A nanobody against the RelE toxin of Methylocella silvestris

A phenylalanine on one helix of the addiction module toxin RelE, from Methylocella silvestris, lies amid the site considered here, with side chains from all three binding loops (CDRs) of a nanobody gathered around it. Every structure and binding effect below is computed rather than measured, and may be mistaken.

Target: MKAYRTRSFQREAKNDGVSDEDCAEALRRAERGLIDADLGGCLIKQRIPRGNRGAAKGSSAIIFYKREEIAVYLHIFPKSGKANLTRSELEAYRAFAQELEKLTAEKFEELVAKKGWRELQI

Starting nanobody: EVQLQESGGGLVQAGGSLRLSCAASGRTDSIYVMGWFRQAPGKEREFVAEINWELGTTYYADSVKGRFTISRDNAKNTVYLQMNSLKPEDTAVYYCAARLFSRSDVYYWGQGTQVTVSS

This is the structural model for those sequences.
């Protein structure tokens, strides 16, 4: 399983206080078959549990996901934001997911090496 | 919202080159694609080129393939259009355009920059 975070997701996660381990746990749940919402087009929505304690509010992430193969973290809903994508947003993320399906492993390596993507350790 | 500012237009002889720039500011964290359209006098605005912001993949109108190259500088939130082998038919106002994931149903537009190619 390979997991990546886009440059945009990384900025959103930082702003919302979401750590790498918070993301990894949400993906481990999906790998066990615990998917919070299936959005179609290889997209899922997962709650991201906080890795530290307190009365923290859960965040949700939009993930391009193919079980046992690949995940790409695309977007995070801030805790004070909306609960779901609009139709227009979902159409854009589905179009982006179709582009992701065309990429080779070499292109993902290039995105990490040169375009600010980061691999997530599971 | 996102704001777009073009620069680099001007007058050039046929066969020459120009490089256009477009700087994005505001809500740049949700940019899906950026690109260029152009509009010649009396004609409809037409697509020229686009680049996927995260992936760097590009798409070009047939009329400019092999002559124009779109690229980006993520650190500066800037997209470029390198225009080579310019023809009088390339004369137009060039508009920077962006689509955001948050509003993929509309384009955000710059003010435009004039490109004039003399024979």
């Amino acid at each position: 399983m390979k997991a990546y975070r886009t440059r945009s997701f990384q900025r959103e996660a930082k702003n919302d206080g979401v750590s790498d381990e918070d993301c990894a746990e949400a993906l481990r749940r999906a790998e066990r078959g615990l998917i919070d919402a299936d959005l179609g087009g290889c997209l899922i929505k997962q709650r991201i549990p906080r890795g530290n304690r307190g009365a923290a509010k859960g965040s949700s992430a939009i993930i391009f996901y193919k079980r046992e193969e690949i995940a790409v973290y695309l977007h995070i809903f801030p805790k004070s934001g909306k609960a779901n994508l609009t139709r227009s947003e979902l159409e854009a993320y589905r179009a982006f997911a179709q582009e992701l399906e065309k990429l080779t492993a070499e292109k993902f390596e290039e995105l990490v090496a040169k375009k600010g993507w980061r691999e997530l350790q599971i | 919202e996102v704001q777009l500012q073009e620069s680099g237009g001007g007058l050039v002889q046929a066969g020459g080159s120009l490089r256009l720039s477009c700087a994005a500011s505001g809500r740049t964290d949700s940019i899906y694609v950026m690109g260029w359209f152009r509009q010649a006098p009396g004609k409809e605005r037409e697509f020229v080129a686009e680049i996927n912001w995260e992936l760097g993949t590009t798409y070009y109108a047939d009329s400019v393939k092999g002559r124009f190259t779109i690229s980006r500088d993520n650190a500066k939130n800037t997209v470029y259009l390198q225009m080579n082998s310019l023809k009088p038919e390339d004369t137009a106002v060039y508009y920077c355009a962006a689509r955001l994931f948050s509003r993929s149903d509309v384009y955000y537009w710059g003010q435009g920059t004039q490109v004039t190619v003399s024979s």

Numbering runs sequentially along each chain, without an antibody scheme, making that phenylalanine target Phe96. Mutations are always in the nanobody. Each mutant is made from and compared with the reference, the best design so far.

The first mutant is p.Glu54Pro + p.Ser104Asn + p.Asp105Val. Glu54, in CDR2, touches target Thr6 and Phe96 and hydrogen-bonds to Arg7, Ser8 and Trp117, while Ser104 and Asp105, in CDR3, meet target Ser88. The mutant is a much poorer predicted binder, with no reliable pose. Proline cannot supply glutamate's side-chain hydrogen bonds, though any of the mutations could be responsible.

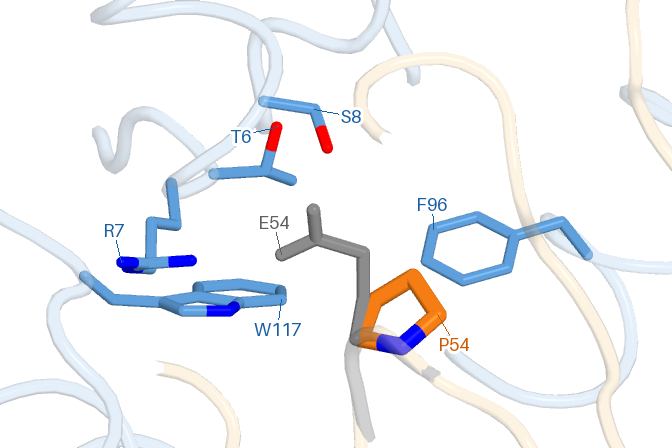
p.Glu54Pro overlaid on the reference pose near target Ser8 and Trp117, with the old side chain gray, the new orange and target residues blue. Only one of the repeated predictions is pictured each time, with dashes for its possible hydrogen bonds; some don't hold up in repeat predictions, and the text doesn't count them.

In p.Phe101Asp, CDR3 gives up a ring that rests on target Ala92, Tyr93 and Phe96. The calculation strongly disfavors it. The nanobody docks differently, with Asp101 forming a salt bridge to target Arg7, apparently a poor trade for hydrophobic packing.

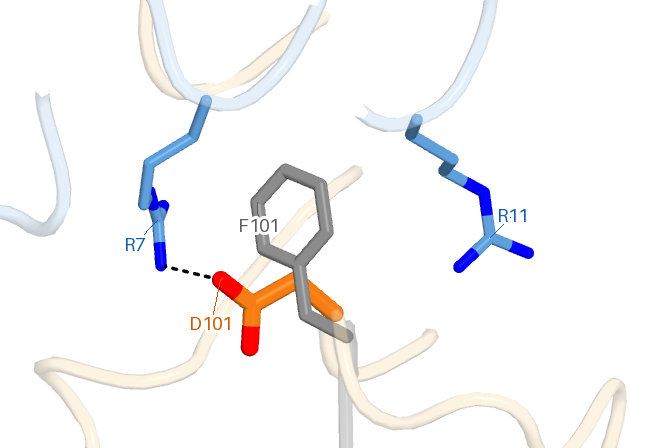
p.Phe101Asp near target Arg7 and Arg11, with the old binder overlaid on the new pose.

Next comes p.Asp29Arg + p.Tyr32Val + p.Asp105Leu. In CDR1, Asp29 hydrogen-bonds through its backbone to target Ser8 and Tyr32 leans on Phe96; Asp105 touches target Ser88. This is a far poorer predicted binder. Without a dependable pose, the effects cannot be separated.

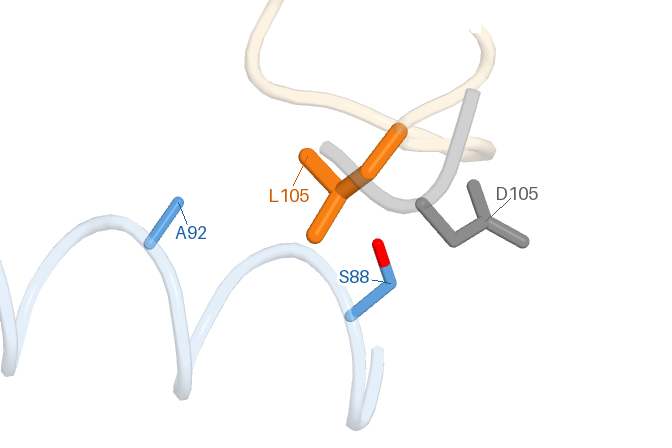
p.Asp105Leu overlaid on the reference pose near target Ser88 and Ala92.

The mutation p.Phe101Val puts a small hydrophobic group in place of the ring on target Ala92, Tyr93 and Phe96. It is heavily disfavored by the calculation, and no convincing pose emerges. Hydrophobicity alone seems insufficient; the position probably needs bulk too.

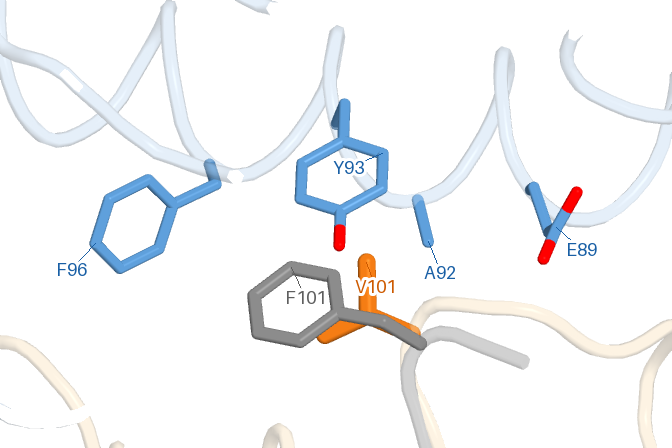
p.Phe101Val overlaid on the reference pose near target Tyr93 and Phe96.

The mutant p.Glu54Asp + p.Phe101Trp + p.Ser104Pro shortens the acid bonded to target Arg7, Ser8 and Trp117, enlarges the ring on Tyr93 and Phe96, and replaces the serine bonded to Ser88's backbone. It is a better predicted binder and becomes the reference. In a shifted pose, Asp54 packs and hydrogen-bonds with target Trp117, Trp101 spans Ser8, Leu74, His75, Tyr93 and Phe96, and Pro104 lies against Glu89, Ala92 and Tyr93. Broader packing may explain the gain, but no mutation can be credited alone.

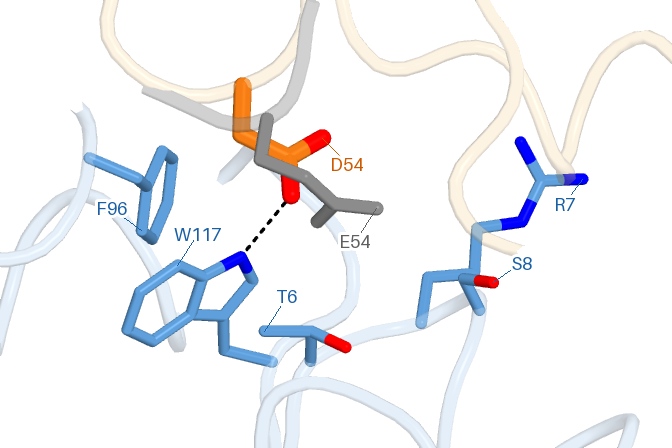
p.Glu54Asp near target Ser8, Phe96 and Trp117.

In p.Leu55Asn + p.Tyr59Phe + p.Ser102Ile, the CDR2 residues replaced are Leu55, nestled among target Phe96, Glu99, Leu100 and Leu111, and Tyr59, hydrogen-bonded to Glu99. Ser102, in CDR3, only grazes target His75 and Phe77. The calculation strongly disfavors the mutant and finds no trustworthy pose. A polar amide in a greasy patch and a missing hydroxyl are both plausible causes.

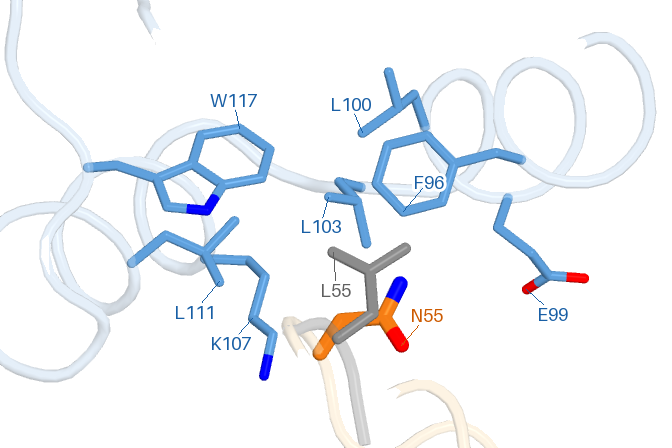
p.Leu55Asn overlaid on the reference pose near target Phe96, Leu100 and Leu111.

With p.Ser102Arg, the serine skimming target His75 and Phe77 becomes long and positive. The result is a poorer predicted binder. Arg102 forms a salt bridge with target Glu12 and packs on His75, while Trp101 loses His75 and gains Thr6. In this setting, the ion pair may not repay disturbing the tryptophan.

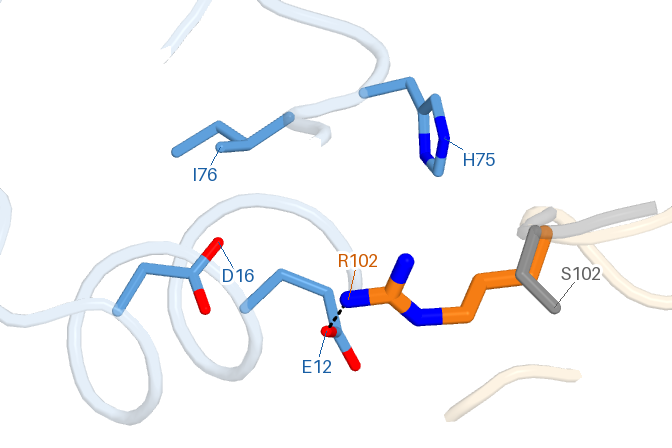
p.Ser102Arg near target Glu12 and His75.

The mutation p.Asp54Val replaces the carboxylate hydrogen-bonded to target Trp117. The calculation disfavors it by a wide margin, leaving the pose uncertain. Valine's side chain cannot accept a hydrogen bond, which is probably part of the cost.

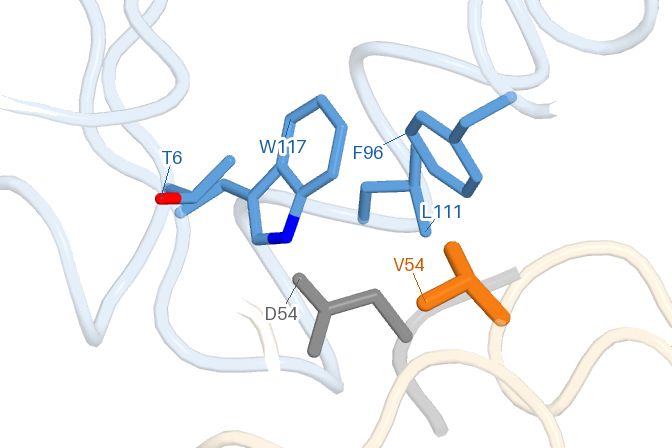
p.Asp54Val near target Phe96 and Trp117.

In p.Tyr32Leu, the outgoing tyrosine packs on target Ala92 and Phe96 and hydrogen-bonds to the Ala92 backbone. The calculation favors this mutant, which becomes the reference. Leu32 keeps only the Phe96 contact. The hydrogen bond appears dispensable, and leucine may simply fit more comfortably, although the contacts do not show why.

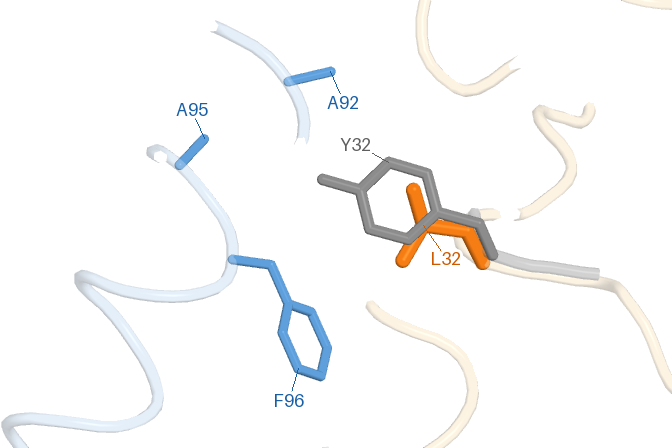
p.Tyr32Leu near target Ala92 and Phe96.

The combination p.Asp54Leu + p.Trp101Thr + p.Ser102Tyr alters the partner of target Trp117, the ring on Leu74, Tyr93 and Phe96, and a serine brushing His75 and Glu89. It is a much poorer predicted binder and lacks a credible pose. That fits the earlier losses from valine at either 54 or 101.

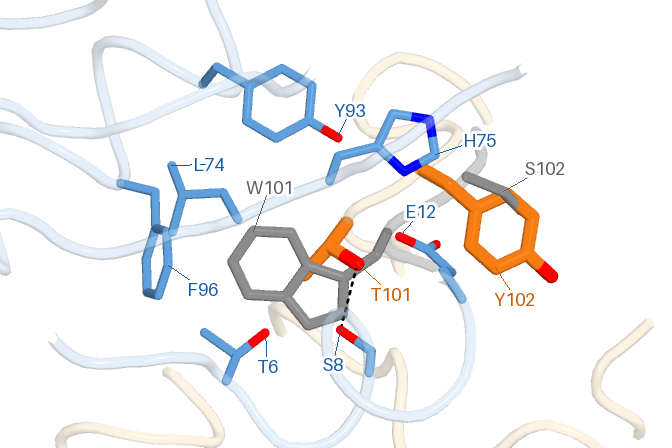
p.Trp101Thr + p.Ser102Tyr near target His75, Tyr93 and Phe96.

With p.Asn52Phe, a CDR2 amide touching target Phe96 becomes a ring. Predicted binding is essentially unchanged, and the reference stands. Phe52 also reaches target Glu99, and Tyr59 gains contacts with Glu99 and Lys102, but Trp101 trades its packing on Tyr93 for Thr6. These changes may cancel.

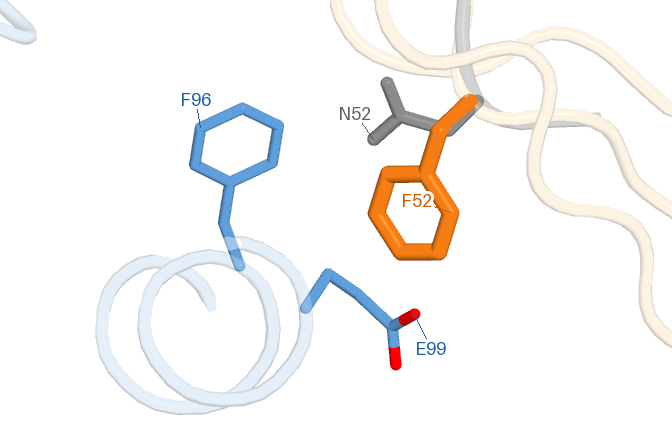
p.Asn52Phe near target Phe96 and Glu99.

The mutant p.Met34Val + p.Asn52Tyr + p.Ser102Arg changes a CDR1 methionine with no steady target contact, the asparagine on target Phe96, and the serine near His75 and Glu89. It is a better predicted binder and the new reference. Tyr52 covers target Phe96 and Glu99, and Tyr59 adds a hydrogen bond to Lys102, while Val34 makes no steady contact and Arg102 only skims the surface. Since Phe52 gave similar contacts without benefit, the source of the gain is unclear.

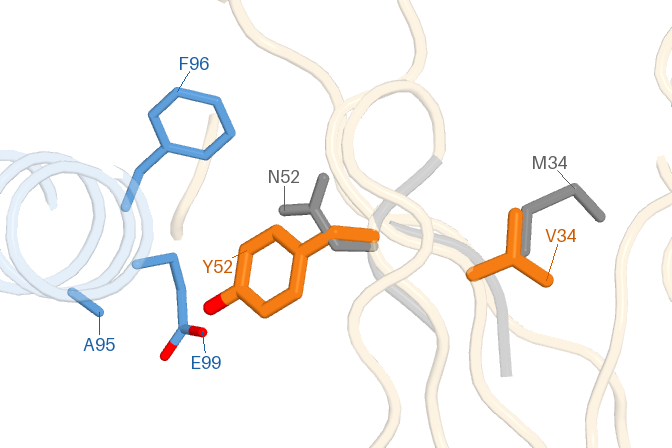
p.Asn52Tyr + p.Met34Val, with target Phe96 and Glu99.

In p.Leu32Ile + p.Arg102Ile + p.Pro104Phe, the leucine touches target Phe96, the arginine hardly touches anything, and the proline sits on Glu89, Ala92 and Tyr93. The calculation strongly disfavors the combination. Ile32 retains target Phe96 and Ile102 stays peripheral, but Phe104 loses Glu89. Losing proline's rigidity may contribute.

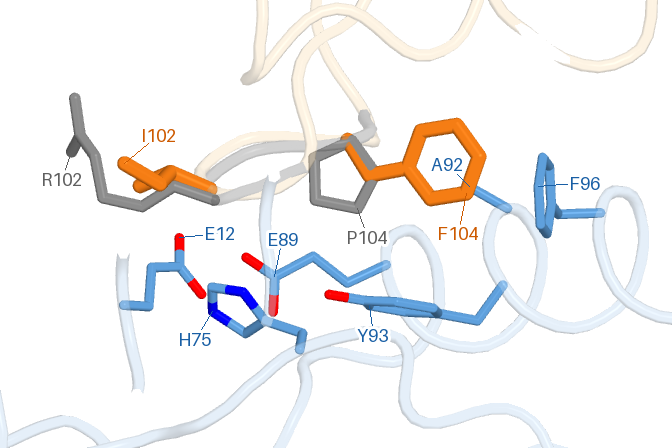
p.Pro104Phe + p.Arg102Ile near target Glu89, Ala92 and Tyr93.

The mutant p.Leu32Tyr + p.Tyr52Phe + p.Arg102Ser replaces two residues on target Phe96 and the arginine grazing His75, Glu89 and Tyr93. It is a poorer predicted binder. The new residues keep the same partners, although Trp101 slips off target His75. The decline agrees with the earlier preference for Leu32 without isolating it.

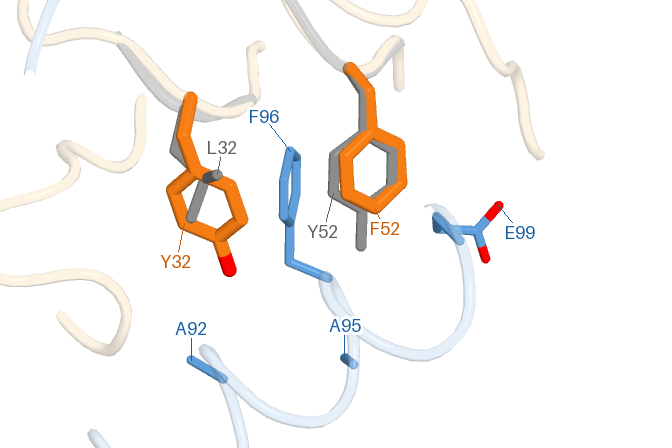
p.Tyr52Phe + p.Leu32Tyr near target Phe96 and Glu99.

The mutation p.Asp105Glu lengthens an acid that hydrogen-bonds to target Ser88 and packs on Ser88 and the like-charged Glu89. It is disfavored by the calculation. Glu105 keeps Ser88 but leaves Glu89, so any relief from repulsion seems outweighed by lost packing or added flexibility.

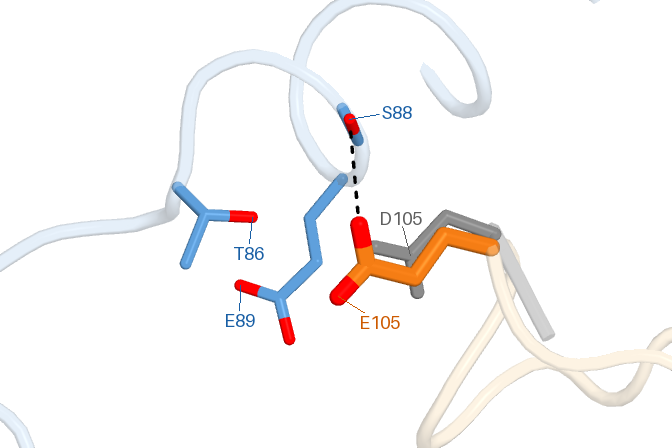
p.Asp105Glu near target Ser88 and Glu89.

In p.Tyr52Phe + p.Tyr59Phe + p.Pro104Arg, Tyr52 starts on target Phe96 and Glu99, Tyr59 bonded to Glu99 and Lys102, and Pro104 on Glu89, Ala92 and Tyr93. A far poorer predicted binder results. Phe52 keeps its packing, but Phe59 cannot make the hydrogen bonds, and Arg104 holds only target Glu89. Either loss could matter.

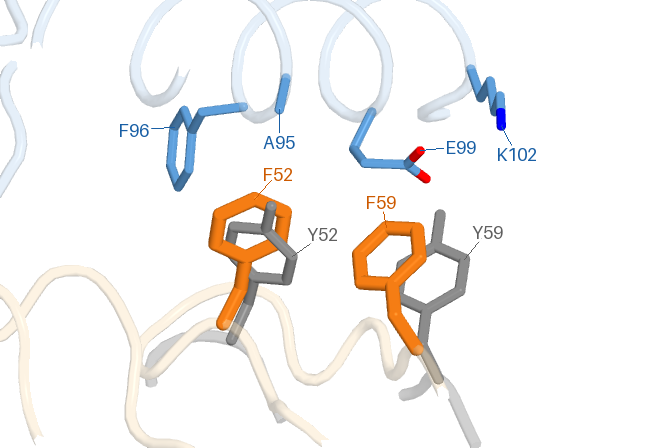
p.Tyr52Phe + p.Tyr59Phe near target Phe96, Glu99 and Lys102.

The mutant p.Arg27Ser + p.Tyr59Ser + p.Pro104Ser replaces a CDR1 arginine salt-bridged to target Glu12, the tyrosine bonded to Glu99 and Lys102, and the proline against Ala92 and Tyr93. The calculation disfavors it sharply. The serines make only glancing contact or none, and are probably too short to substitute.

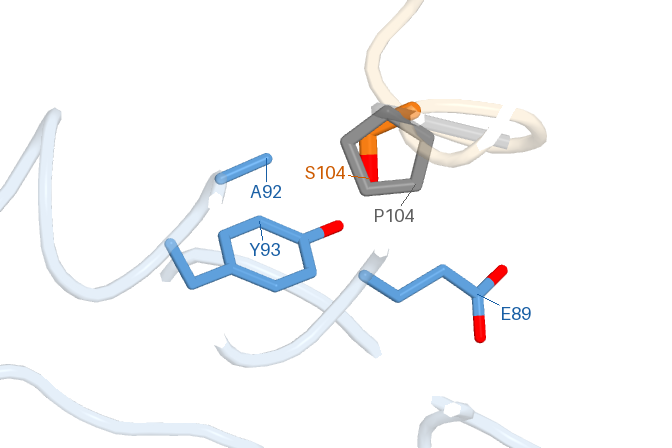
p.Pro104Ser near target Glu89, Ala92 and Tyr93.

With p.Asp54Gln, the acid that packs and hydrogen-bonds with target Trp117 becomes a longer, neutral amide. This is a much poorer predicted binder. Gln54 keeps the hydrogen bond but loses the packing, suggesting that charge or compact shape matters as well.

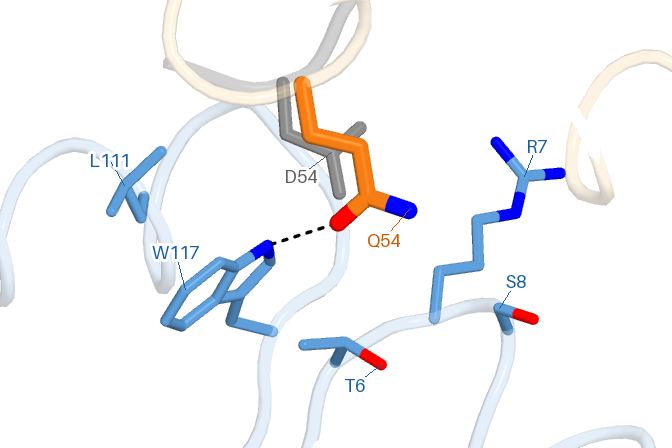
p.Asp54Gln near target Thr6 and Trp117.

The best design overall carries p.Tyr32Leu + p.Met34Val + p.Asn52Tyr + p.Glu54Asp + p.Phe101Trp + p.Ser102Arg + p.Ser104Pro. It is a far better predicted binder than the starting nanobody, with a confidently modelled interface.

Final nanobody: EVQLQESGGGLVQAGGSLRLSCAASGRTDSILVVGWFRQAPGKEREFVAEIYWDLGTTYYADSVKGRFTISRDNAKNTVYLQMNSLKPEDTAVYYCAARLWRRPDVYYWGQGTQVTVSS

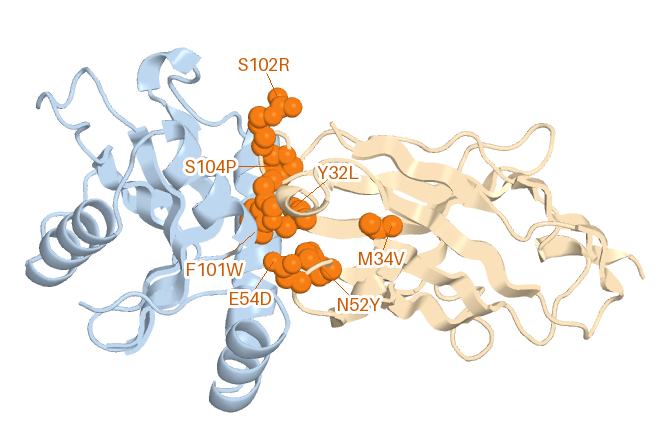
The final complex, with the target pale blue, the nanobody pale orange and side chains that differ from the start as orange spheres.

Against this target, the predictions favor surrounding Phe96 with hydrophobic and aromatic side chains: leucine at nanobody positions 32 and 55, a tolerated ring at 52, and above all a large aromatic at 101, where tryptophan also reaches target Leu74, His75 and Tyr93. Around that core they favor short acids, Asp54 against target Trp117 and Asp105 against Ser88. Pro104 on the target helix and the Tyr59 hydroxyl by target Glu99 and Lys102 also look worth keeping, though they, like Leu55, were changed only in combinations.

The predictions argue against small or charged residues at 101, neutral replacements for Asp54, a longer acid at 105, and salt bridges gained at the expense of the packing at 101.